The target is a bacterial AMP-binding enzyme C-terminal domain-containing protein.

Target sequence: MYTGDIGVVDEDGFLSIVDRKKDVIITGGFNVYPKEVDEVLYEHPKILEACTIGVPDDYRGETVKAYVVLKPGETVTAEEVIAFCREKLSPYKVPRQVAFISEMPKSAVGKILRRELRDMEMKRKSNASQGAEKTAAAAN

Starting nanobody, numbered sequentially along the chain: QVQLQESGGGLVQPGGSLRLSCAASGTSFLSYLLGWYRQAPGKERELVASIFDDGGALYAESVEGRFTISRDNVKNTLYLQMNSLKPEDTAMYYCRDLVSNSWGQGTQVTVSS

Computed backbone of the complex, before any changes:
Amino acid sequence: MYTGDIGVVDEDGFLSIVDRKKDVIITGGFNVYPKEVDEVLYEHPKILEACTIGVPDDYRGETVKAYVVLKPGETVTAEEVIAFCREKLSPYKVPRQVAFISEMPKSAVGKILRRELRDMEMKRKSNASQGAEKTAAAAN
Amino acid sequence: QVQLQESGGGLVQPGGSLRLSCAASGTSFLSYLLGWYRQAPGKERELVASIFDDGGALYAESVEGRFTISRDNVKNTLYLQMNSLKPEDTAMYYCRDLVSNSWGQGTQVTVSS
Repeated sequence: MYTGDIGVVDEDGFLSIVDRKKDVIITGGFNVYPKEVDEVLYEHPKILEACTIGVPDDYRGETVKAYVVLKPGETVTAEEVIAFCREKLSPYKVPRQVAFISEMPKSAVGKILRRELRDMEMKRKSNASQGAEKTAAAAN
Repeated sequence: QVQLQESGGGLVQPGGSLRLSCAASGTSFLSYLLGWYRQAPGKERELVASIFDDGGALYAESVEGRFTISRDNVKNTLYLQMNSLKPEDTAMYYCRDLVSNSWGQGTQVTVSS
């Protein structure tokens, strides 16, 4: 359906119209804009690339998660990244989760593909659930 | 539908405190996510604080450290304790059940010498 908006078709069909309304994470009723969080993350001396997304939370709707690629040879913990953000962002904007990955999924033109990060998150949660069940069974 | 009623607003001097209450009436039950909004003259309505069923709370930057949201699930009541009030806190304050999208009618808070 066309309402005079410019539609850019990707694998999901309507990405650019949603982008016009700003990519926004809603957590506890508050709006968190991924770009604001990303800008803070890029200030961290050990971070090469960052992309913040909202991920489903069974109880809270969405929560803020940052995907981070570190500079070569660097190490930092999720808690250290979160603490860095806490110094620079209002508490509700601070990522509750940080995931470290070796490279960002990107389109042919170099744009980070948030959909693929969300897919990776869903797959990661599924594998973690299965692993926890196997570990519990093995402990008996 | 949920019917919400705010109370506790009034006139207070800078540096003062007020406690707002929001009660659900009838057979309505408050959901797992509640919030206080405010609308100052000439401004858009903004979320001030929200609280989950488990007591986890989030606050707008402008009120962090001064306001405390709380809820009593037995009494089906939401509260906002407002301390160290400033003239810029002057607004109509509304409670909202963010799940049912129900709003109260508002209670006026005026901070003035």

None of these binders has been made or assayed, so all structures and binding effects are predictions.

The first step gives the binder F52->G, L58->F and Y59->M, and its engagement with the target is predicted to be severely impaired. In the starting design, binder F52 lies against target G28, Y59 and R60, while binder L58 covers target G28, F30 and Y92. The binder's own Y59 only grazes target F30 and Y92. The variant cannot be placed reliably on the target. Losing the ring at 52 is a plausible cause, but the three CDR2 mutations are not separated. The starting design remains the template, the best design so far, on which each step builds.

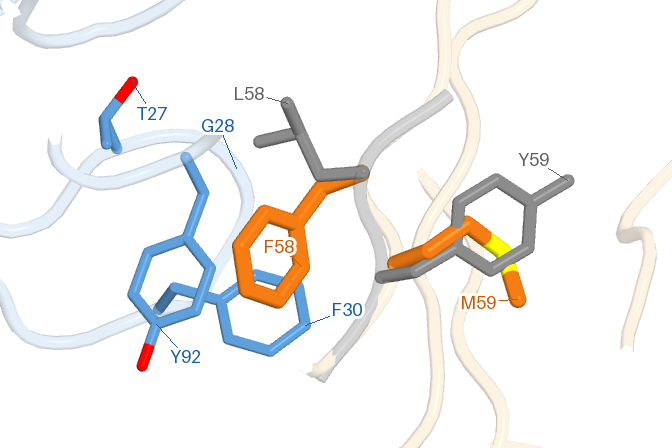
Binder L58->F and Y59->M are overlaid on the template pose near target T27, G28, F30 and Y92, with old side chains gray, new ones orange and target residues blue. These views use one predicted model apiece and draw its polar contacts as dashes; only those that persist from model to model count as bonds in the text.

The Y32->H, S50->A and F52->M variant is predicted to show much weaker binding than the template. It replaces two aromatic residues that rest on target Y59 and removes the serine hydroxyl that hydrogen bonds to the backbone of target G28. No dependable bound arrangement emerges, and any of these changes could be responsible.

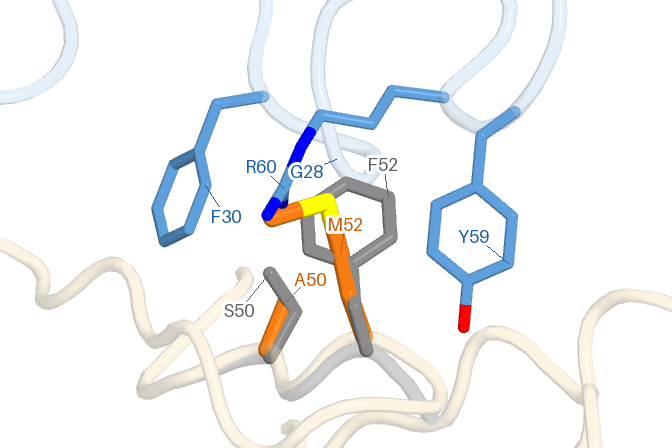
Binder F52->M and S50->A are overlaid on the template pose beside target G28, F30, Y59 and R60.

For the binder in complex with the target, F52->Y is predicted to be an affinity-neutral change. Tyrosine keeps the ring contacts with target G28, Y59 and R60 and adds a hydrogen bond to the G28 backbone. The cost of taking its hydroxyl out of water may offset that bond. The template is unchanged.

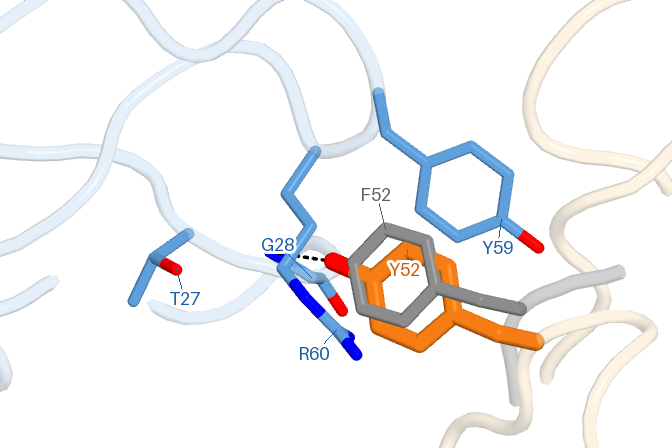
Binder F52->Y is shown with target T27, G28, Y59 and R60.

Modelling F52->L, L58->F and L98->D against the target places the variant below the template. Leucine at 52 stays hydrophobic but lacks a flat ring, and phenylalanine at 58 adds bulk. Aspartate puts a charge where binder L98, in CDR3, skims target G28 and G29, which offer no countercharge. The new contacts are uncertain, so these remain possible explanations only.

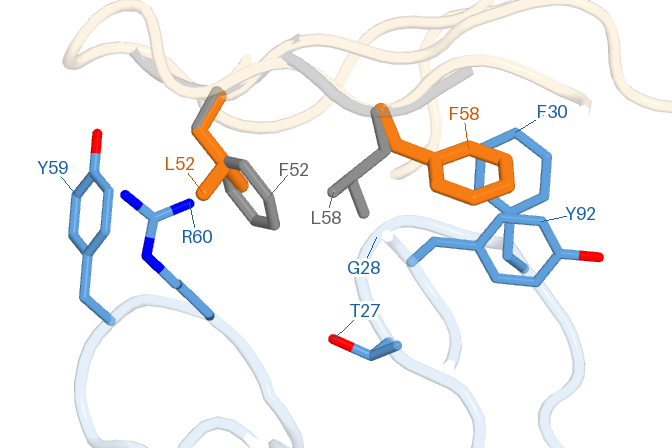
Binder L58->F and F52->L are superimposed on the template pose with target T27, G28, F30, Y59, R60 and Y92.

Should F52->Y, D54->N and G56->E be adopted, the target is expected to be held more tightly. Binder Y52 again bonds to the backbone of target G28. Whereas binder D54 hardly reaches target Y59, N54 rests against it and forms hydrogen bonds, including one through the backbone, and the unchanged binder D53 also gains a bond to that tyrosine. Binder G56 has no lasting contact, but E56 forms salt bridges with target R60 and R96. Because F52->Y alone is predicted to be neutral, the gain probably involves position 54, position 56 or both. All three mutations enter the template.

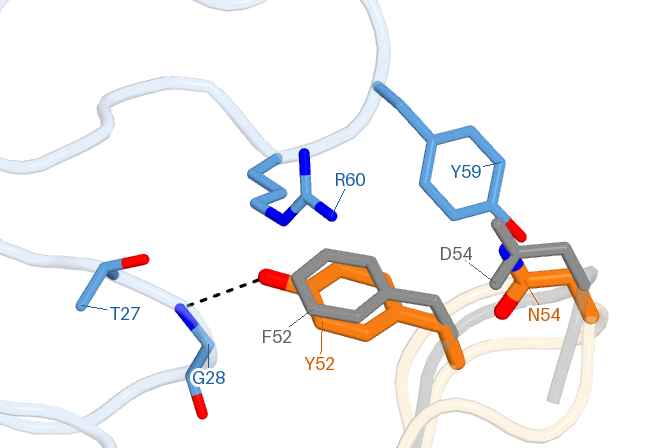
Binder F52->Y and D54->N are shown with target T27, G28, Y59 and R60.

When L33->Y, E56->Y and L58->Y are introduced into the template, predicted binding is greatly weakened. Tyrosine cannot reproduce the charge pairing of binder E56 with target R60 and R96. The other two rings may crowd the places where binder L33 meets target G28 and binder L58 meets target F30 and Y92, although the variant has no settled binding position to confirm this.

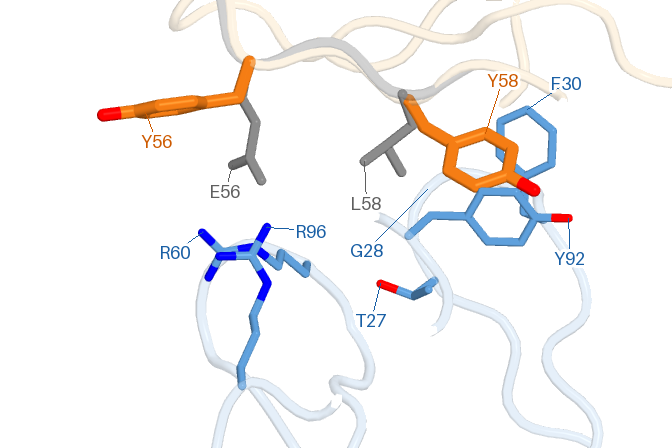
Binder L58->Y and E56->Y are overlaid on the template pose with target T27, G28, F30, R60, Y92 and R96.

If the binder takes on N101->G, its engagement with the target is expected to be preserved. This CDR3 position makes no persistent target contact as either residue, consistent with a side chain that contributes little. The template keeps N101 at this step.

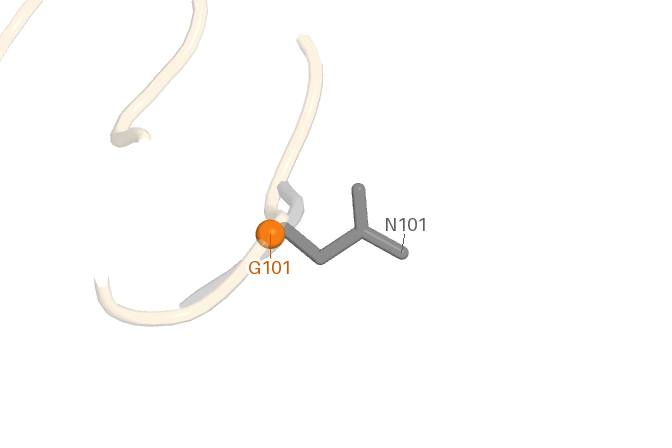
Binder N101->G is shown with no target residue near enough to draw.

The E56->Q, L58->F and Y59->I variant is expected to bind far more weakly than the template. Glutamine removes the charge facing target R60 and R96. The other mutations reshape the surface facing target F30 and Y92, which binder L58 contacts closely and binder Y59 only marginally. The complex is not modelled with confidence, and the loss cannot be assigned to one mutation.

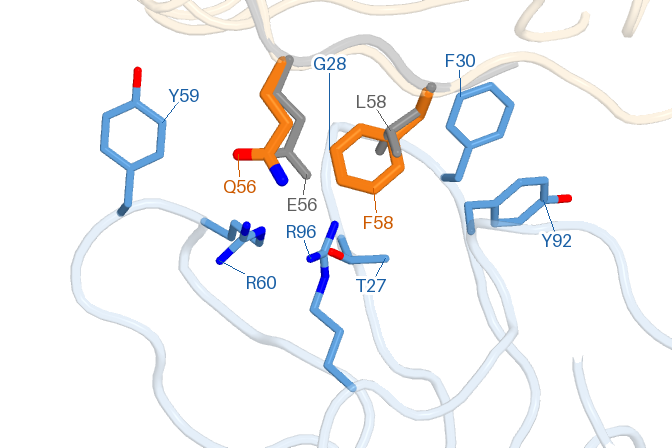
Binder L58->F and E56->Q are superimposed on the template pose with target T27, G28, F30, Y59, R60, Y92 and R96.

In the complex, the CDR1 mutation Y32->K is predicted to enhance affinity. In the current template, binder Y32 only brushes target Y59, whereas K32 lies against it and hydrogen bonds to its backbone. Lysine probably suits this site because its flexible carbon chain can follow the tyrosine while its amine reaches a backbone carbonyl. K32 is carried forward.

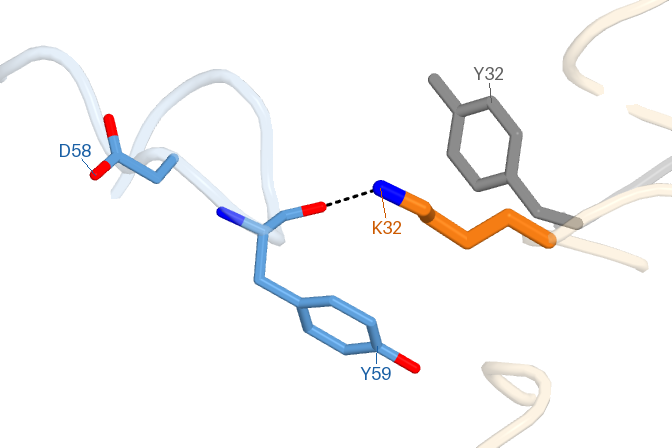
Binder Y32->K is shown with target D58 and Y59.

Computed binding for Y52->F, L58->N and N101->L falls below that of the template. Binder F52 keeps the ring contacts but loses the hydrogen bond to target G28, and binder K32 loses its bond to the backbone of target Y59. Binder N58 still meets target F30 and Y92, though a polar amide is probably a poorer partner for these rings than leucine. Position 101 still has no regular contact.

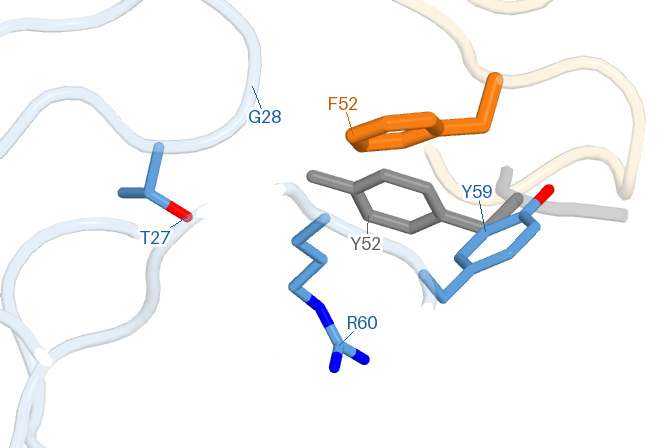
Binder Y52->F is shown with target T27, G28, Y59 and R60.

Should K32->Y, L33->N and Y52->F be adopted, the target is predicted to be held much more weakly. Binder Y32 and F52 still touch the target, but their predecessors' hydrogen bonds to the backbones of target Y59 and G28 are gone. Binder L33 sits against target G28, while N33 scarcely reaches G28 and G29. Weakening several neighbouring contacts together may explain the size of the drop.

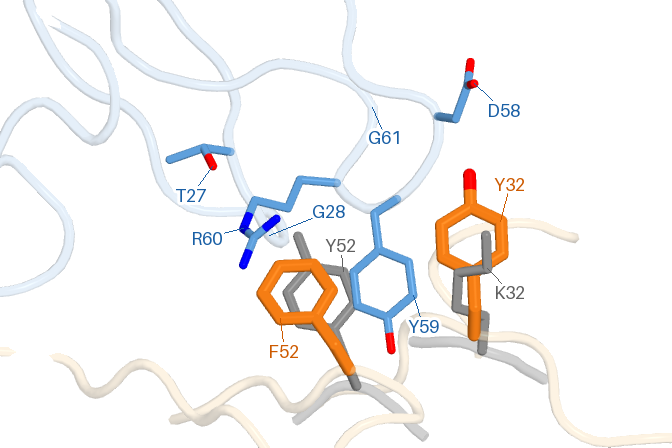
Binder Y52->F and K32->Y are shown with target T27, G28, D58, Y59, R60 and G61.

When S50->M alone is introduced, modelled binding is sharply weakened. Binder S50 hydrogen bonds to the backbone of target G28, and with methionine no credible complex is found. The longer side chain lacks the hydroxyl and probably has no room so near the target loop. This step does not distinguish the two effects.

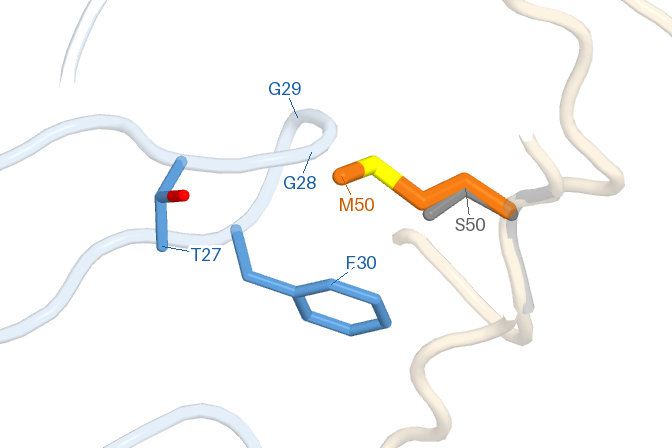
Binder S50->M is overlaid on the template pose beside target T27, G28, G29 and F30.

If the binder takes on F29->S, Y59->H, V99->D and N101->G, its engagement with the target is predicted to be enhanced. Binder positions 29, 99 and 101 have no stable target contact before or after, and H59 grazes target F30 and Y92 just as the tyrosine does. The contacts do not explain the predicted gain. All four mutations join the template.

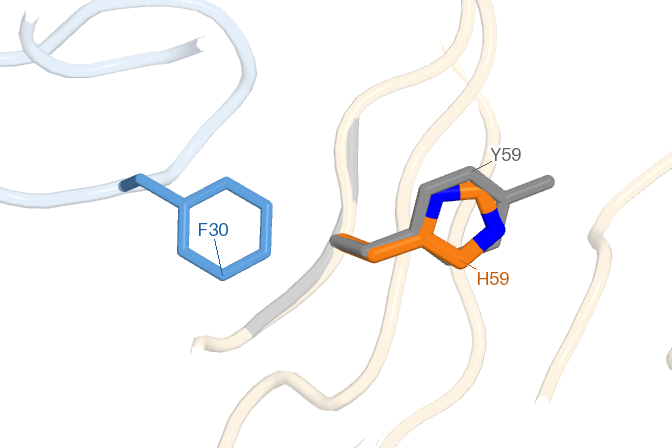
Binder Y59->H is shown with target F30.

The E56->R variant is predicted to show far weaker binding than the template. The mutation replaces the salt bridges to target R60 and R96 with a positive charge facing both arginines. Repulsion, perhaps with added bulk, is the likely reason that the binder no longer docks in a well-defined way.

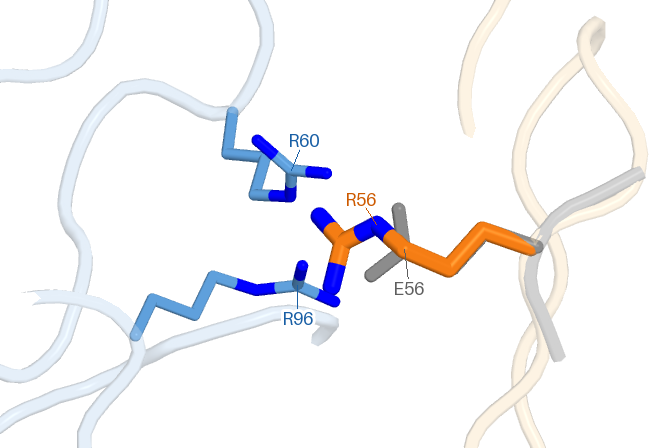
Binder E56->R is superimposed on the template pose with target R60 and R96.

Taken together, K32->R, Y52->V, D53->N and L58->G are predicted to reduce affinity. Binder R32 keeps the backbone hydrogen bond to target Y59 but no longer lies against that residue. Binder V52 retains target Y59 and R60 but loses G28, and G58 leaves only a slight touch on target F30. The hydrogen bonds from binder positions 53 and 54 to target Y59 disappear, as does the contact of binder A60 with target F30. The loss thus appears to be spread across the interface.

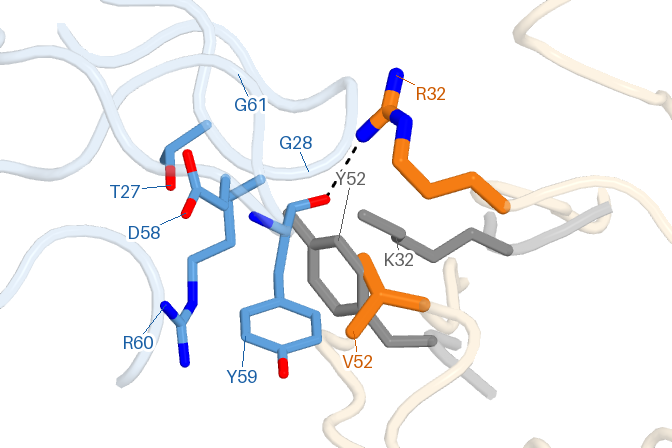
Binder Y52->V and K32->R are shown with target T27, G28, D58, Y59, R60 and G61.

Modelling K32->T, L33->V and Y52->I places the variant far below the template. The original residues together hold target G28 and Y59 through packing and bonds to the backbone. All three replacements are shorter and branch close to the main chain, so they may fail to reach these partners. The variant's own contacts cannot be established.

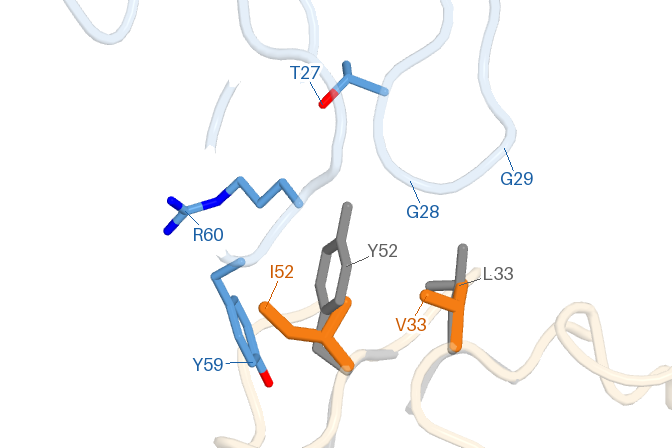
Binder Y52->I and L33->V are overlaid on the template pose with target T27, G28, G29, Y59 and R60.

Should E56->Q be adopted alone, the target is expected to be held more weakly. Glutamine has nearly the shape of glutamate and hydrogen bonds to target R60, but the salt bridges to R60 and R96 are lost. A new contact between binder L58 and target G28 does not make up the difference. With the larger loss for arginine, this suggests that the negative charge itself matters at position 56.

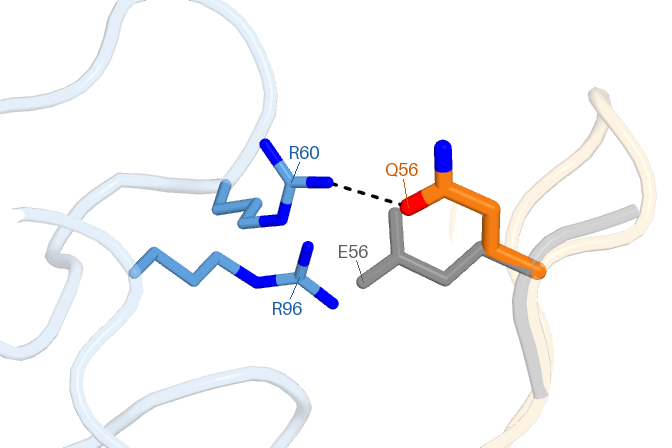
Binder E56->Q is shown with target R60 and R96.

When L33->Y, Y52->F, N54->D and E56->D are introduced, predicted binding is greatly weakened. Next to target G28, binder position 33 gains bulk and position 52 loses its hydroxyl. Position 54 gives up the amide facing target Y59, and D56 keeps its charge but may be too short to bridge target R60 and R96. With no reliable model of the complex, their individual effects remain unresolved.

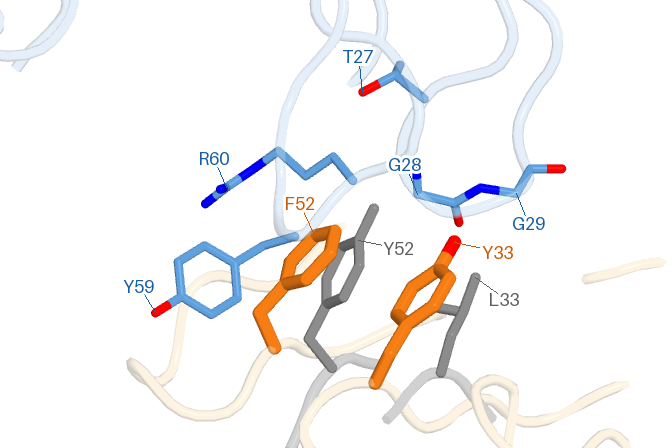
Binder Y52->F and L33->Y are shown with target T27, G28, G29, Y59 and R60.

The best design is the last template, which carries F29->S, Y32->K, F52->Y, D54->N, G56->E, Y59->H, V99->D and N101->G. Its predicted binding is far better than that of the starting design, and its interface is modelled with moderate confidence.

Final sequence: QVQLQESGGGLVQPGGSLRLSCAASGTSSLSKLLGWYRQAPGKERELVASIYDNGEALHAESVEGRFTISRDNVKNTLYLQMNSLKPEDTAMYYCRDLDSGSWGQGTQVTVSS

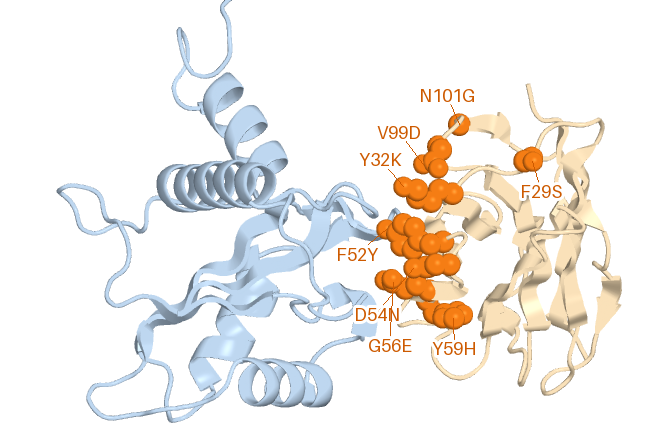
The whole final complex is shown with the target pale blue, the binder pale orange and the side chains that differ from the start as orange spheres.

The predictions favor a binder that fits closely around the target loops bearing G28 and Y59 and offers a negative charge to target R60 and R96. Single mutations give the clearest support to three binder residues: glutamate at 56 for the arginine pair, lysine at 32 for target Y59 and its backbone, and a small serine at 50 for the backbone of target G28. Position 52 appears to prefer an aromatic ring, with tyrosine and phenylalanine level in the one direct comparison.

Evidence from combined mutations also favors binder D53 and N54 as hydrogen-bonding partners for target Y59, leucine at 33 against target G28, and leucine at 58 against target F30 and Y92. The framework supplies further contacts that no step tests. Binder L47 and A60 meet target F30, binder E64 meets target P91, and binder E61 bonds to target S90 and pairs with target K93, although it lies near the like charge of target E36.

The predictions disfavor neutralizing or reversing the charge at binder position 56 and placing a long side chain at 50. Less certainly, they also argue against removing the ring at 52 or replacing either leucine at 33 and 58, since every combination that does so lowers predicted binding.